The starting design is an antibody Fv that finds no well-defined position on its target, a cytoplasmic protein from Enterobacterales. Every structure and binding outcome here is a prediction, with no experimental measurement behind it.

Target: MTTHNTVPEYYNLESVYDERINPLMQQIIAICREHYMPMVASFAYENCEEKGHCYCTTALTFEGRHIKEFAEATSVIRGDPLFSAFTVMAGVKGQ

Starting design: VH: EVQLQQSGAELVRPGASVKLSCTASGFDITYFEMHWVKQRPEQGLEWIGRINPGRGSARYAPKFQDKATITADTSSNTAYLQLSSLTSEDTAVYYCTRLDYYDADYDDYWGQGTTLTVSS VL: DIQMTQTTSSLSASLGDRVTISCRASQDIYSVLNWYQQKPDGTVKLLIYYAKMLQSGVPSRFSGSGSGTDYSLTISNLEQEDIATYFCQQTLRFPFTFGGGTKLEIK

Predicted starting complex, target first:
Amino acid sequence: MTTHNTVPEYYNLESVYDERINPLMQQIIAICREHYMPMVASFAYENCEEKGHCYCTTALTFEGRHIKEFAEATSVIRGDPLFSAFTVMAGVKGQ
Amino acid sequence: EVQLQQSGAELVRPGASVKLSCTASGFDITYFEMHWVKQRPEQGLEWIGRINPGRGSARYAPKFQDKATITADTSSNTAYLQLSSLTSEDTAVYYCTRLDYYDADYDDYWGQGTTLTVSS
Amino acid sequence: DIQMTQTTSSLSASLGDRVTISCRASQDIYSVLNWYQQKPDGTVKLLIYYAKMLQSGVPSRFSGSGSGTDYSLTISNLEQEDIATYFCQQTLRFPFTFGGGTKLEIK
């Protein structure tokens, strides 16, 4: 008989993101920036009954290396009415 | 253009509380972390904490956990730093910043600073 | 907490000199380190991010180096406008701590 473990639908993993994921992401971003490698990553670090999902979404793009699918994926994620303060910037610095 | 406009200088009594403000223009603070930094003469820069205004979650350096409260009002695009039980050790210049440490092209934006003087 | 140490609190140098300011972290910060310049009027400006990346608009006489726990800011061909206090900051883990600062003076 196979046992099955069900994870809770609602959760808050912001501390796990801040303490364990973010340091790794900083290193990934540094490598991708050095080599001009476009990327997108998104982490659903919280699901709250009142506010829904929170995402931390990081995208990196470069002039001449824009990836349409990365922009579209980011736009789909931002369609959620609640999202992280770490929301993706379109890769042009100096707003 | 991005700007952070801080409230004016404050002169307050020991034991009182004060609430400093930082109003952003050129971006929506809902989608960015807002940070606060303290600078006393001879002490350099100290990171106080940050807030994620979209969630209202704040994080503090340990030495400020019983001193500082960071809040934000996304409707007015303003972050706040409240300091309680003021002593002479709280006399300092306080900066708000938007520190984009999670961005591939680091940008930071600093407010002009607010001078707080705690004097009897 | 990650402690950032700048053992030299002040440094005197002559115009045209090459100066190096050191910063040490209490643990590996994987080059996730900023260098700031604070002018005497209190203005703070980012010079270097990710330990070695020159911020847009910063003169090329500024450079950053290091890895692991040991980092340096080098100013070549020192100019009068470089009179300032220089701070390092790690942004790897909360709290985002600063070094104690190194005040640069022209003799």

Residues are numbered sequentially along each chain. Each candidate is made from the best design so far, the incumbent, and its edits carry forward only if it takes over.

Assume the heavy chain gets phenylalanine in place of Tyr31, asparagine in place of Ser57 and serine in place of Tyr106. Is binding predicted to drop?

Prediction: Yes, it drops. Neither design sits reliably enough for contacts to explain why.

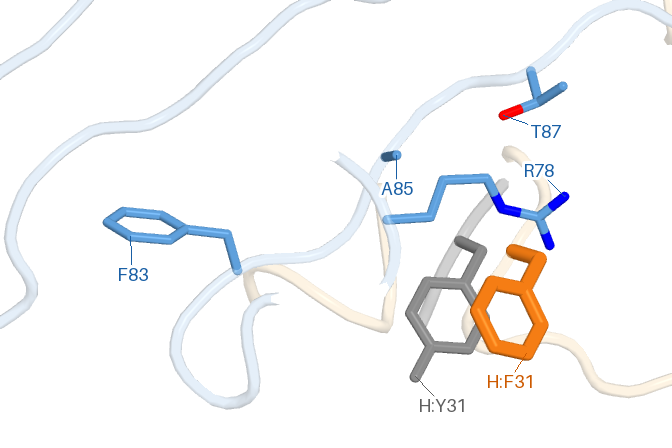
Phenylalanine (orange) in place of heavy Tyr31 (gray), with target Arg78, Phe83, Ala85 and Thr87 in blue. Each close-up shows one of several predicted models, with close polar atoms joined by dashes; some don't hold up in repeat predictions, and the text doesn't count them.

With tyrosine in place of heavy Phe32, leucine in place of heavy Tyr102 and tyrosine in place of light Leu92, does the candidate match, exceed or fall short of the incumbent?

Prediction: It falls short, and its placement remains uncertain.

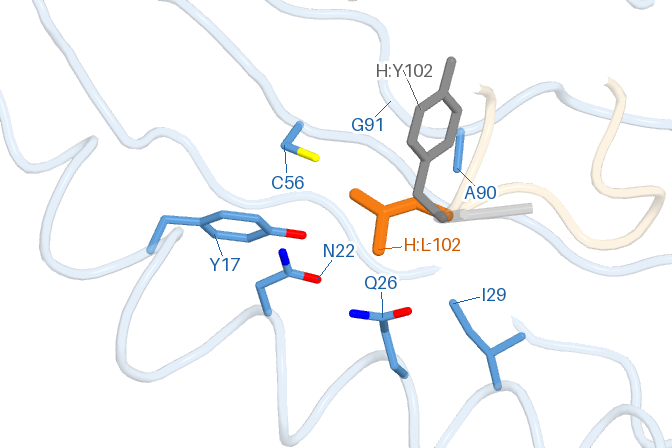
Leucine in place of heavy Tyr102, with target Asn22, Ile29 and Cys56.

Does alanine in place of heavy Arg55, in CDR-H2, make a tighter or a looser binder?

Prediction: Neither, so arginine stays. The candidate does settle into position, with alanine grazing target Tyr45, Glu46, Lys51 and Cys54.

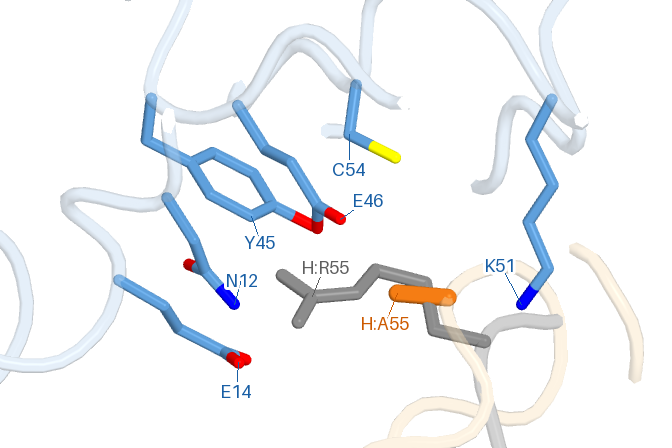
Alanine in place of heavy Arg55, with target Tyr45, Glu46, Lys51 and Cys54.

Take leucine in place of heavy Phe32 and phenylalanine in place of light Arg93. Is the effect on affinity positive, negative or null?

Prediction: Negative, with no dependable structure to suggest a cause.

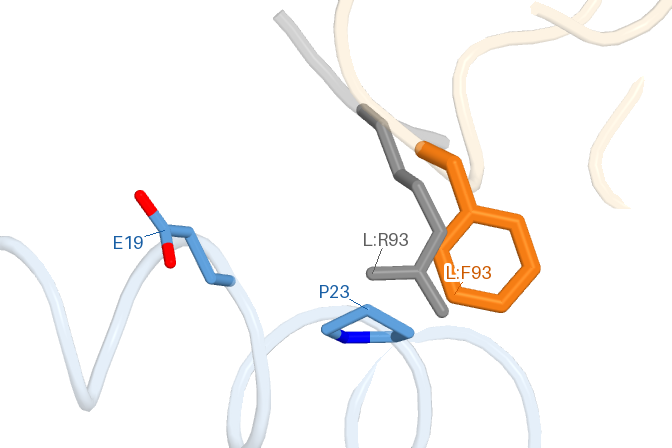
Phenylalanine in place of light Arg93, with target Glu19 and Pro23.

Is lysine in place of light Ser31, in CDR-L1, an improvement?

Prediction: Yes, and this becomes the incumbent. The Fv takes a definite position, with lysine forming a salt bridge to Glu34 on a target helix. Its long, positive side chain probably supplies an anchor that short, neutral serine cannot.

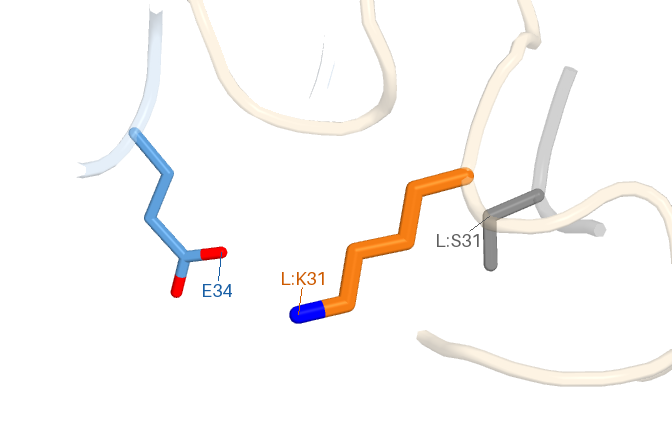
Lysine in place of light Ser31, with target Glu34.

Suppose we put valine in place of heavy Glu33, which rests against target Lys93. Is binding expected to drop?

Prediction: Yes, and the placement becomes uncertain. A branched hydrophobic residue may be a poorer neighbour for lysine than a flexible polar one.

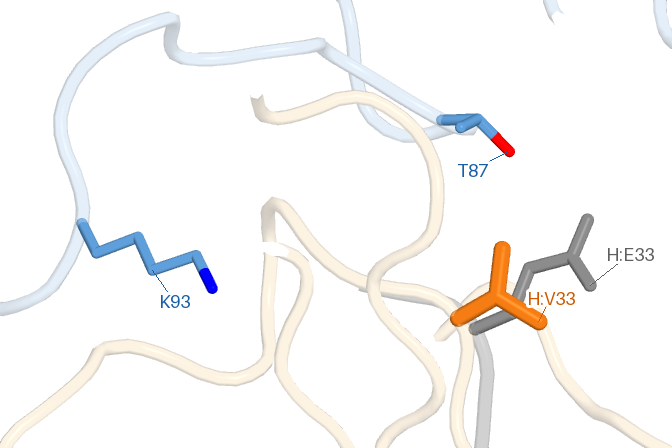
Valine in place of heavy Glu33, with target Thr87 and Lys93.

Next come serine in place of heavy Tyr106, arginine in place of light Tyr30 and phenylalanine in place of light framework Tyr49. These tyrosines respectively brush target Arg33, lie against target Gln27 and press on Arg33. Does the candidate retain the incumbent's binding?

Prediction: It falls far short and has no settled position. Disturbed aromatic packing could be responsible, though the edits cannot be separated.

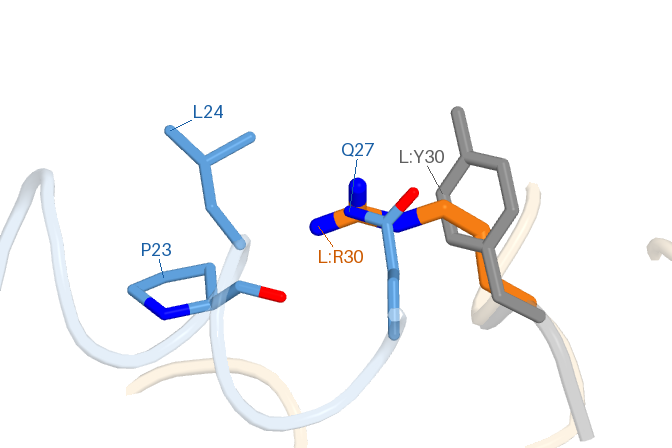
Arginine in place of light Tyr30, overlaid on the earlier pose, with target Pro23, Leu24 and Gln27.

In CDR-L3, light Phe94 leans on target Asp18. Is binding tighter or looser with leucine in place of Phe94?

Prediction: Neither, and phenylalanine stays. Leucine only skims Asp18, suggesting that close packing here contributes little.

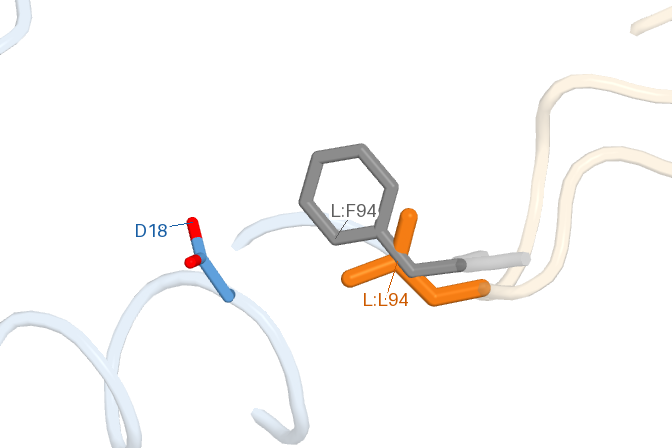
Leucine in place of light Phe94, with target Asp18.

Heavy Ala104 sits against target Leu60 and hydrogen-bonds through its backbone to target Arg33, while light Tyr30 meets target Gln27. What is the effect on affinity of aspartate in place of Ala104 and glutamine in place of Tyr30?

Prediction: Strongly negative, leaving no reliable placement. A charge beside hydrophobic leucine may be costly, as may losing the ring against Gln27.

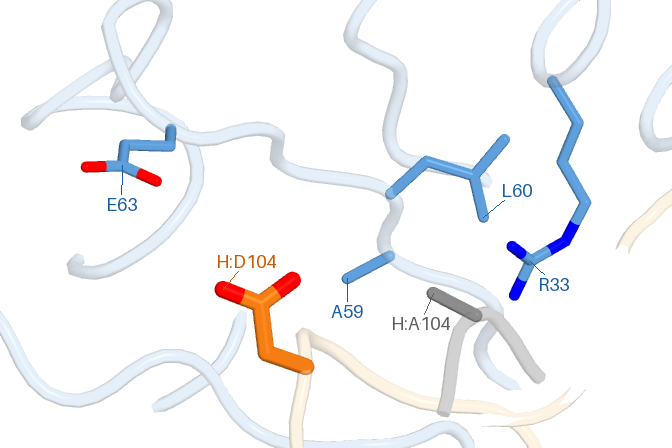
Aspartate in place of heavy Ala104, overlaid on the earlier pose, with target Arg33, Leu60 and Glu63.

Heavy Tyr102 makes a backbone hydrogen bond to target Thr58 and contacts target Lys93; light Leu92 covers target Pro23. Does phenylalanine in place of Tyr102, with proline in place of Leu92, improve on the incumbent?

Prediction: No, it is a large step backward, and the fit becomes indeterminate. The missing hydroxyl might matter, or proline might distort CDR-L3.

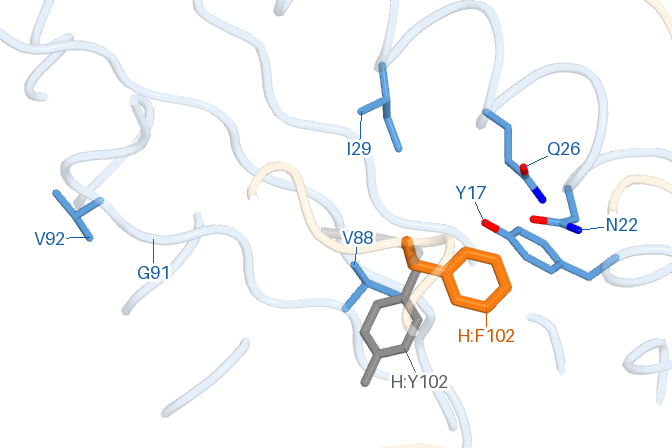
Phenylalanine in place of heavy Tyr102, with target Tyr17, Asn22, Gln26 and Ile29.

Assume proline in place of heavy Tyr101, tryptophan in place of heavy Tyr106 and phenylalanine in place of light Tyr50. Tyr101's backbone hydrogen-bonds to target Gln26, and Tyr106 grazes target Arg33. Tyr50 also bonds to Gln26 and lies across target Ile29, Ala30 and Arg33. Is binding predicted to drop?

Prediction: Yes, sharply, with no clear placement left. Losing Tyr50's hydrogen-bonding hydroxyl is one plausible cause.

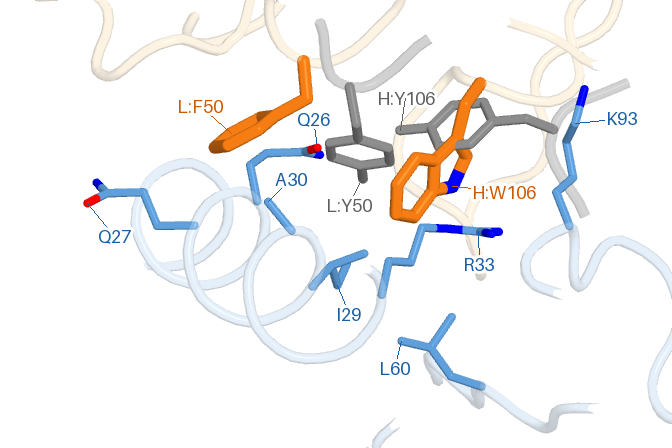
Phenylalanine in place of light Tyr50 and tryptophan in place of heavy Tyr106, with target Gln26, Ile29, Ala30 and Arg33.

Heavy Tyr31 lightly touches target Val92, Lys93 and Gly94, as heavy Tyr106 does target Arg33. With tryptophan in place of Tyr31 and methionine in place of Tyr106, does the candidate match, exceed or trail the incumbent?

Prediction: It roughly matches, so neither edit is kept. Tryptophan skims target Ala85, Phe86 and Thr87, while methionine finds no lasting partner. Arg33 gains a salt bridge with heavy Asp105 but loses its packing with light Tyr49, perhaps an even trade.

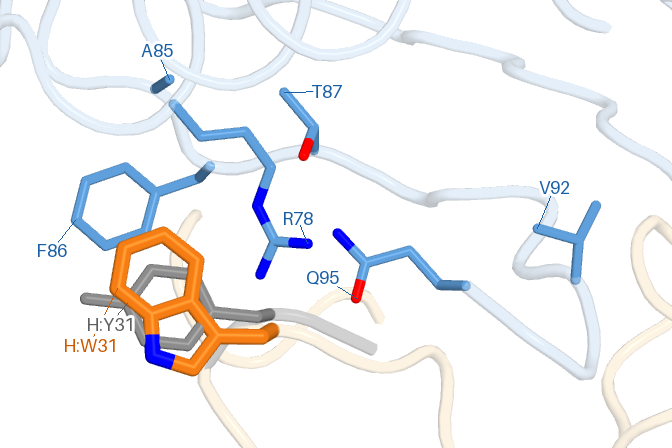
Tryptophan in place of heavy Tyr31, with target Ala85, Phe86 and Thr87.

Light Tyr30 rests on target Gln27, and light Phe94 on target Asp18. Is binding tighter or looser with phenylalanine in place of Tyr30 and tyrosine in place of Phe94?

Prediction: Tighter, and both edits carry forward. Each ring keeps its partner, but the Fv shifts. Heavy Tyr101 gains packing against target Gln26, heavy Ala104 leaves target Leu60, and heavy Gly54 and Tyr102 lose their backbone hydrogen bonds to target Lys51 and Thr58. These contacts do not readily explain the gain.

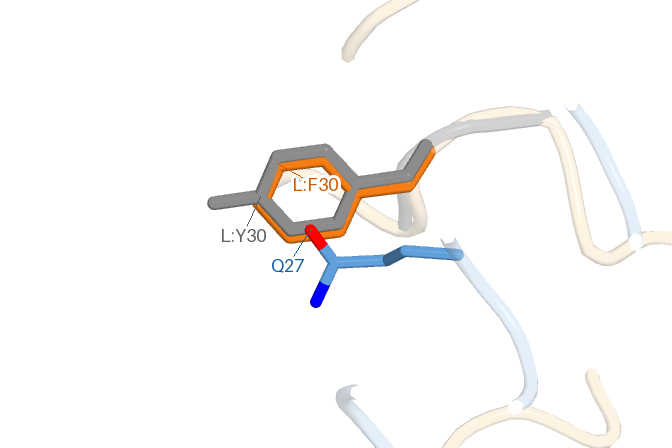
Phenylalanine in place of light Tyr30, with target Gln27.

Consider glutamine in place of heavy Tyr31, arginine in place of light Lys31 and histidine in place of light Tyr50. Tyr31 now brushes target Met89, Lys31 pairs with target Glu34, and Tyr50 holds target Gln26, Ile29, Ala30 and Arg33. Is the effect positive, negative or null?

Prediction: Negative. Glutamine makes no stable contact, and arginine preserves the salt bridge. Histidine keeps Ile29 and Ala30 but loses Gln26 and Arg33, making its smaller ring the likeliest cause.

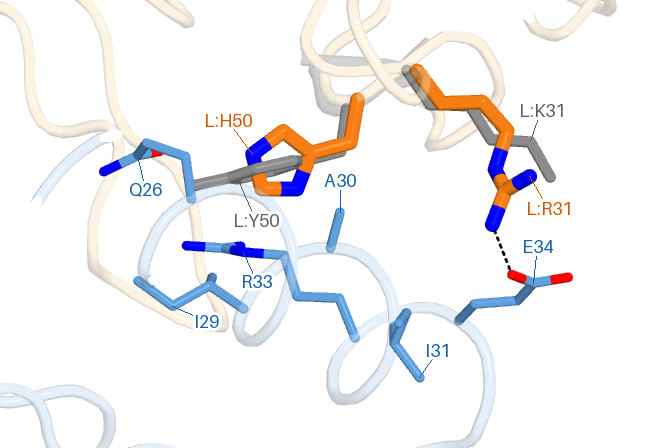
Histidine in place of light Tyr50 and arginine in place of light Lys31, with target Gln26, Arg33 and Glu34.

Heavy Tyr31 and Asn52 only just reach target Met89 and Glu14, respectively. Is arginine in place of Tyr31, with lysine in place of Asn52, an improvement?

Prediction: Yes, giving a new incumbent. Arginine merely grazes target Arg78, whereas lysine lies along Glu14 and forms salt bridges with it and target Asp18. The Fv shifts, and heavy Arg55 trades target Glu14 and Tyr45 for hydrogen bonds to the backbone of target Lys51 and Gly52. Charge pairing on this acidic helix plausibly helps, though neither edit is tested alone.

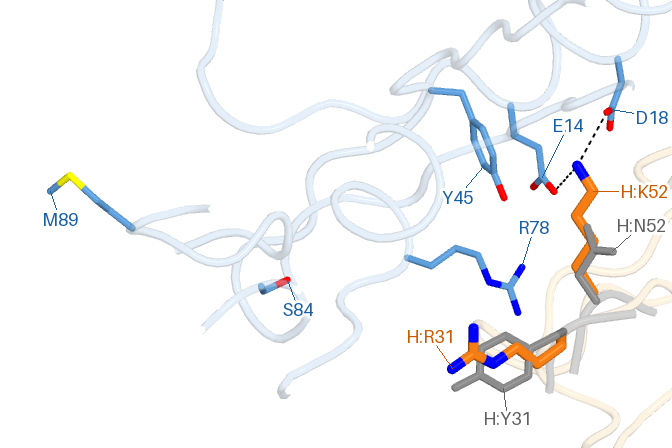
Lysine in place of heavy Asn52 and arginine in place of heavy Tyr31, with target Glu14, Asp18 and Arg78.

Light Phe30 meets target Gln27, and light Tyr50 still spans target Gln26, Ile29, Ala30 and Arg33. Given isoleucine in place of Phe30 and asparagine in place of Tyr50, is binding expected to drop?

Prediction: Yes. Isoleucine keeps the Gln27 contact. Asparagine touches Ala30 and hydrogen-bonds to Arg33 but gives up Gln26 and Ile29, so it probably covers too little of the helix.

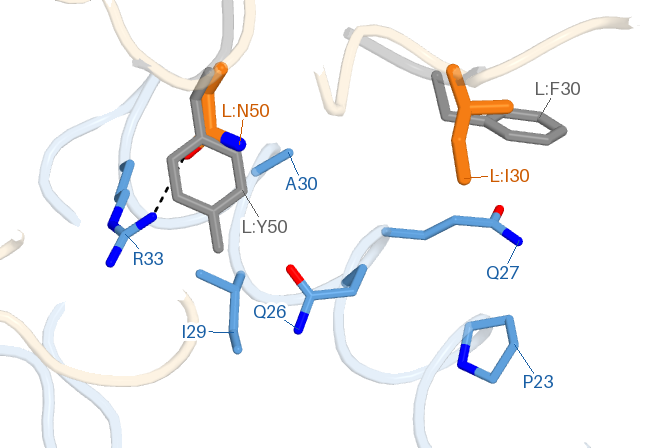
Asparagine in place of light Tyr50 and isoleucine in place of light Phe30, with target Gln26, Gln27, Ala30 and Arg33.

Now the heavy chain takes glutamine in place of Glu33, tyrosine in place of Leu99 and proline in place of Tyr101. Only Tyr101 currently has a steady partner, target Gln26. Does the candidate match, exceed or fall short of the incumbent?

Prediction: It exceeds it, and all three edits stay. Glutamine has no lasting contact, tyrosine brushes Gln26, and proline's backbone hydrogen-bonds to target Arg33. Heavy Tyr102 gains a hydrogen bond to target Asn22 and packing against target Ile29, while light Met53 meets Arg33. A reshaped CDR-H3 may be the reason. The same proline appears in an earlier, much poorer candidate, so its companions or the pose probably matter.

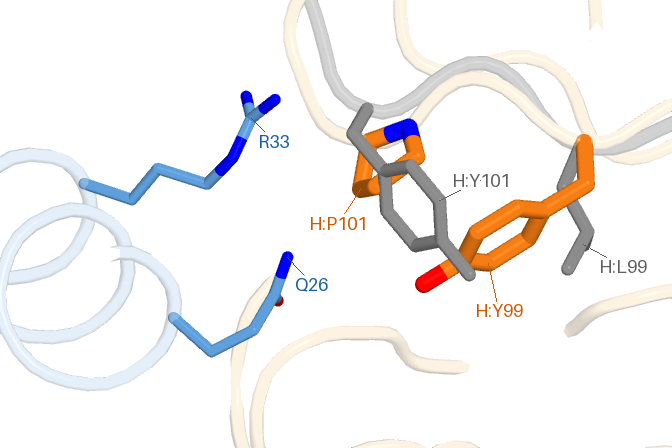
Proline in place of heavy Tyr101 and tyrosine in place of heavy Leu99, with target Gln26 and Arg33.

This candidate is the overall best, predicted to bind far better than the start through a well-defined interface. It carries heavy Arg31, Gln33, Lys52, Tyr99 and Pro101, plus light Phe30, Lys31 and Tyr94.

Final design: VH: EVQLQQSGAELVRPGASVKLSCTASGFDITRFQMHWVKQRPEQGLEWIGRIKPGRGSARYAPKFQDKATITADTSSNTAYLQLSSLTSEDTAVYYCTRYDPYDADYDDYWGQGTTLTVSS VL: DIQMTQTTSSLSASLGDRVTISCRASQDIFKVLNWYQQKPDGTVKLLIYYAKMLQSGVPSRFSGSGSGTDYSLTISNLEQEDIATYFCQQTLRYPFTFGGGTKLEIK

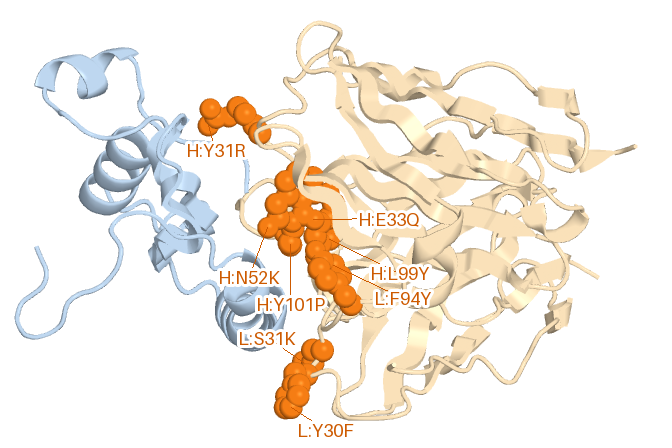
The final complex, with the target pale blue, the binder pale orange and side chains that differ from the start as orange spheres.

What does this target want? The predictions favor positive side chains facing its acidic patches: heavy Arg50 and Lys52 at target Glu14 and Asp18, heavy Arg59 at target Asp18 and Glu19, heavy Arg55 at target Glu46, and light Lys31 and Lys52 at target Glu34. Of the retained edits, only light Lys31 shows its benefit in isolation.

Along the target helix, they favor aromatic and hydrophobic cover: light Leu92 on Pro23, light Phe30 on Gln27, light Tyr49 and Met53 on Arg33, and especially light Tyr50, which combines broad packing with a hydrogen bond to Gln26. In heavy CDR-H3, Pro101 offers its backbone to target Arg33, Tyr102 reaches target Asn22 and Ile29, acidic Asp103 pairs with target Arg78, and small Ala104 bonds to the backbone of target Ala59.

The predictions discourage valine at heavy 33. More tentatively, since these edits come in groups, they discourage replacing light Tyr50, light Leu92 or heavy Tyr102, removing the ring at light 30, or putting a negative charge at heavy 104.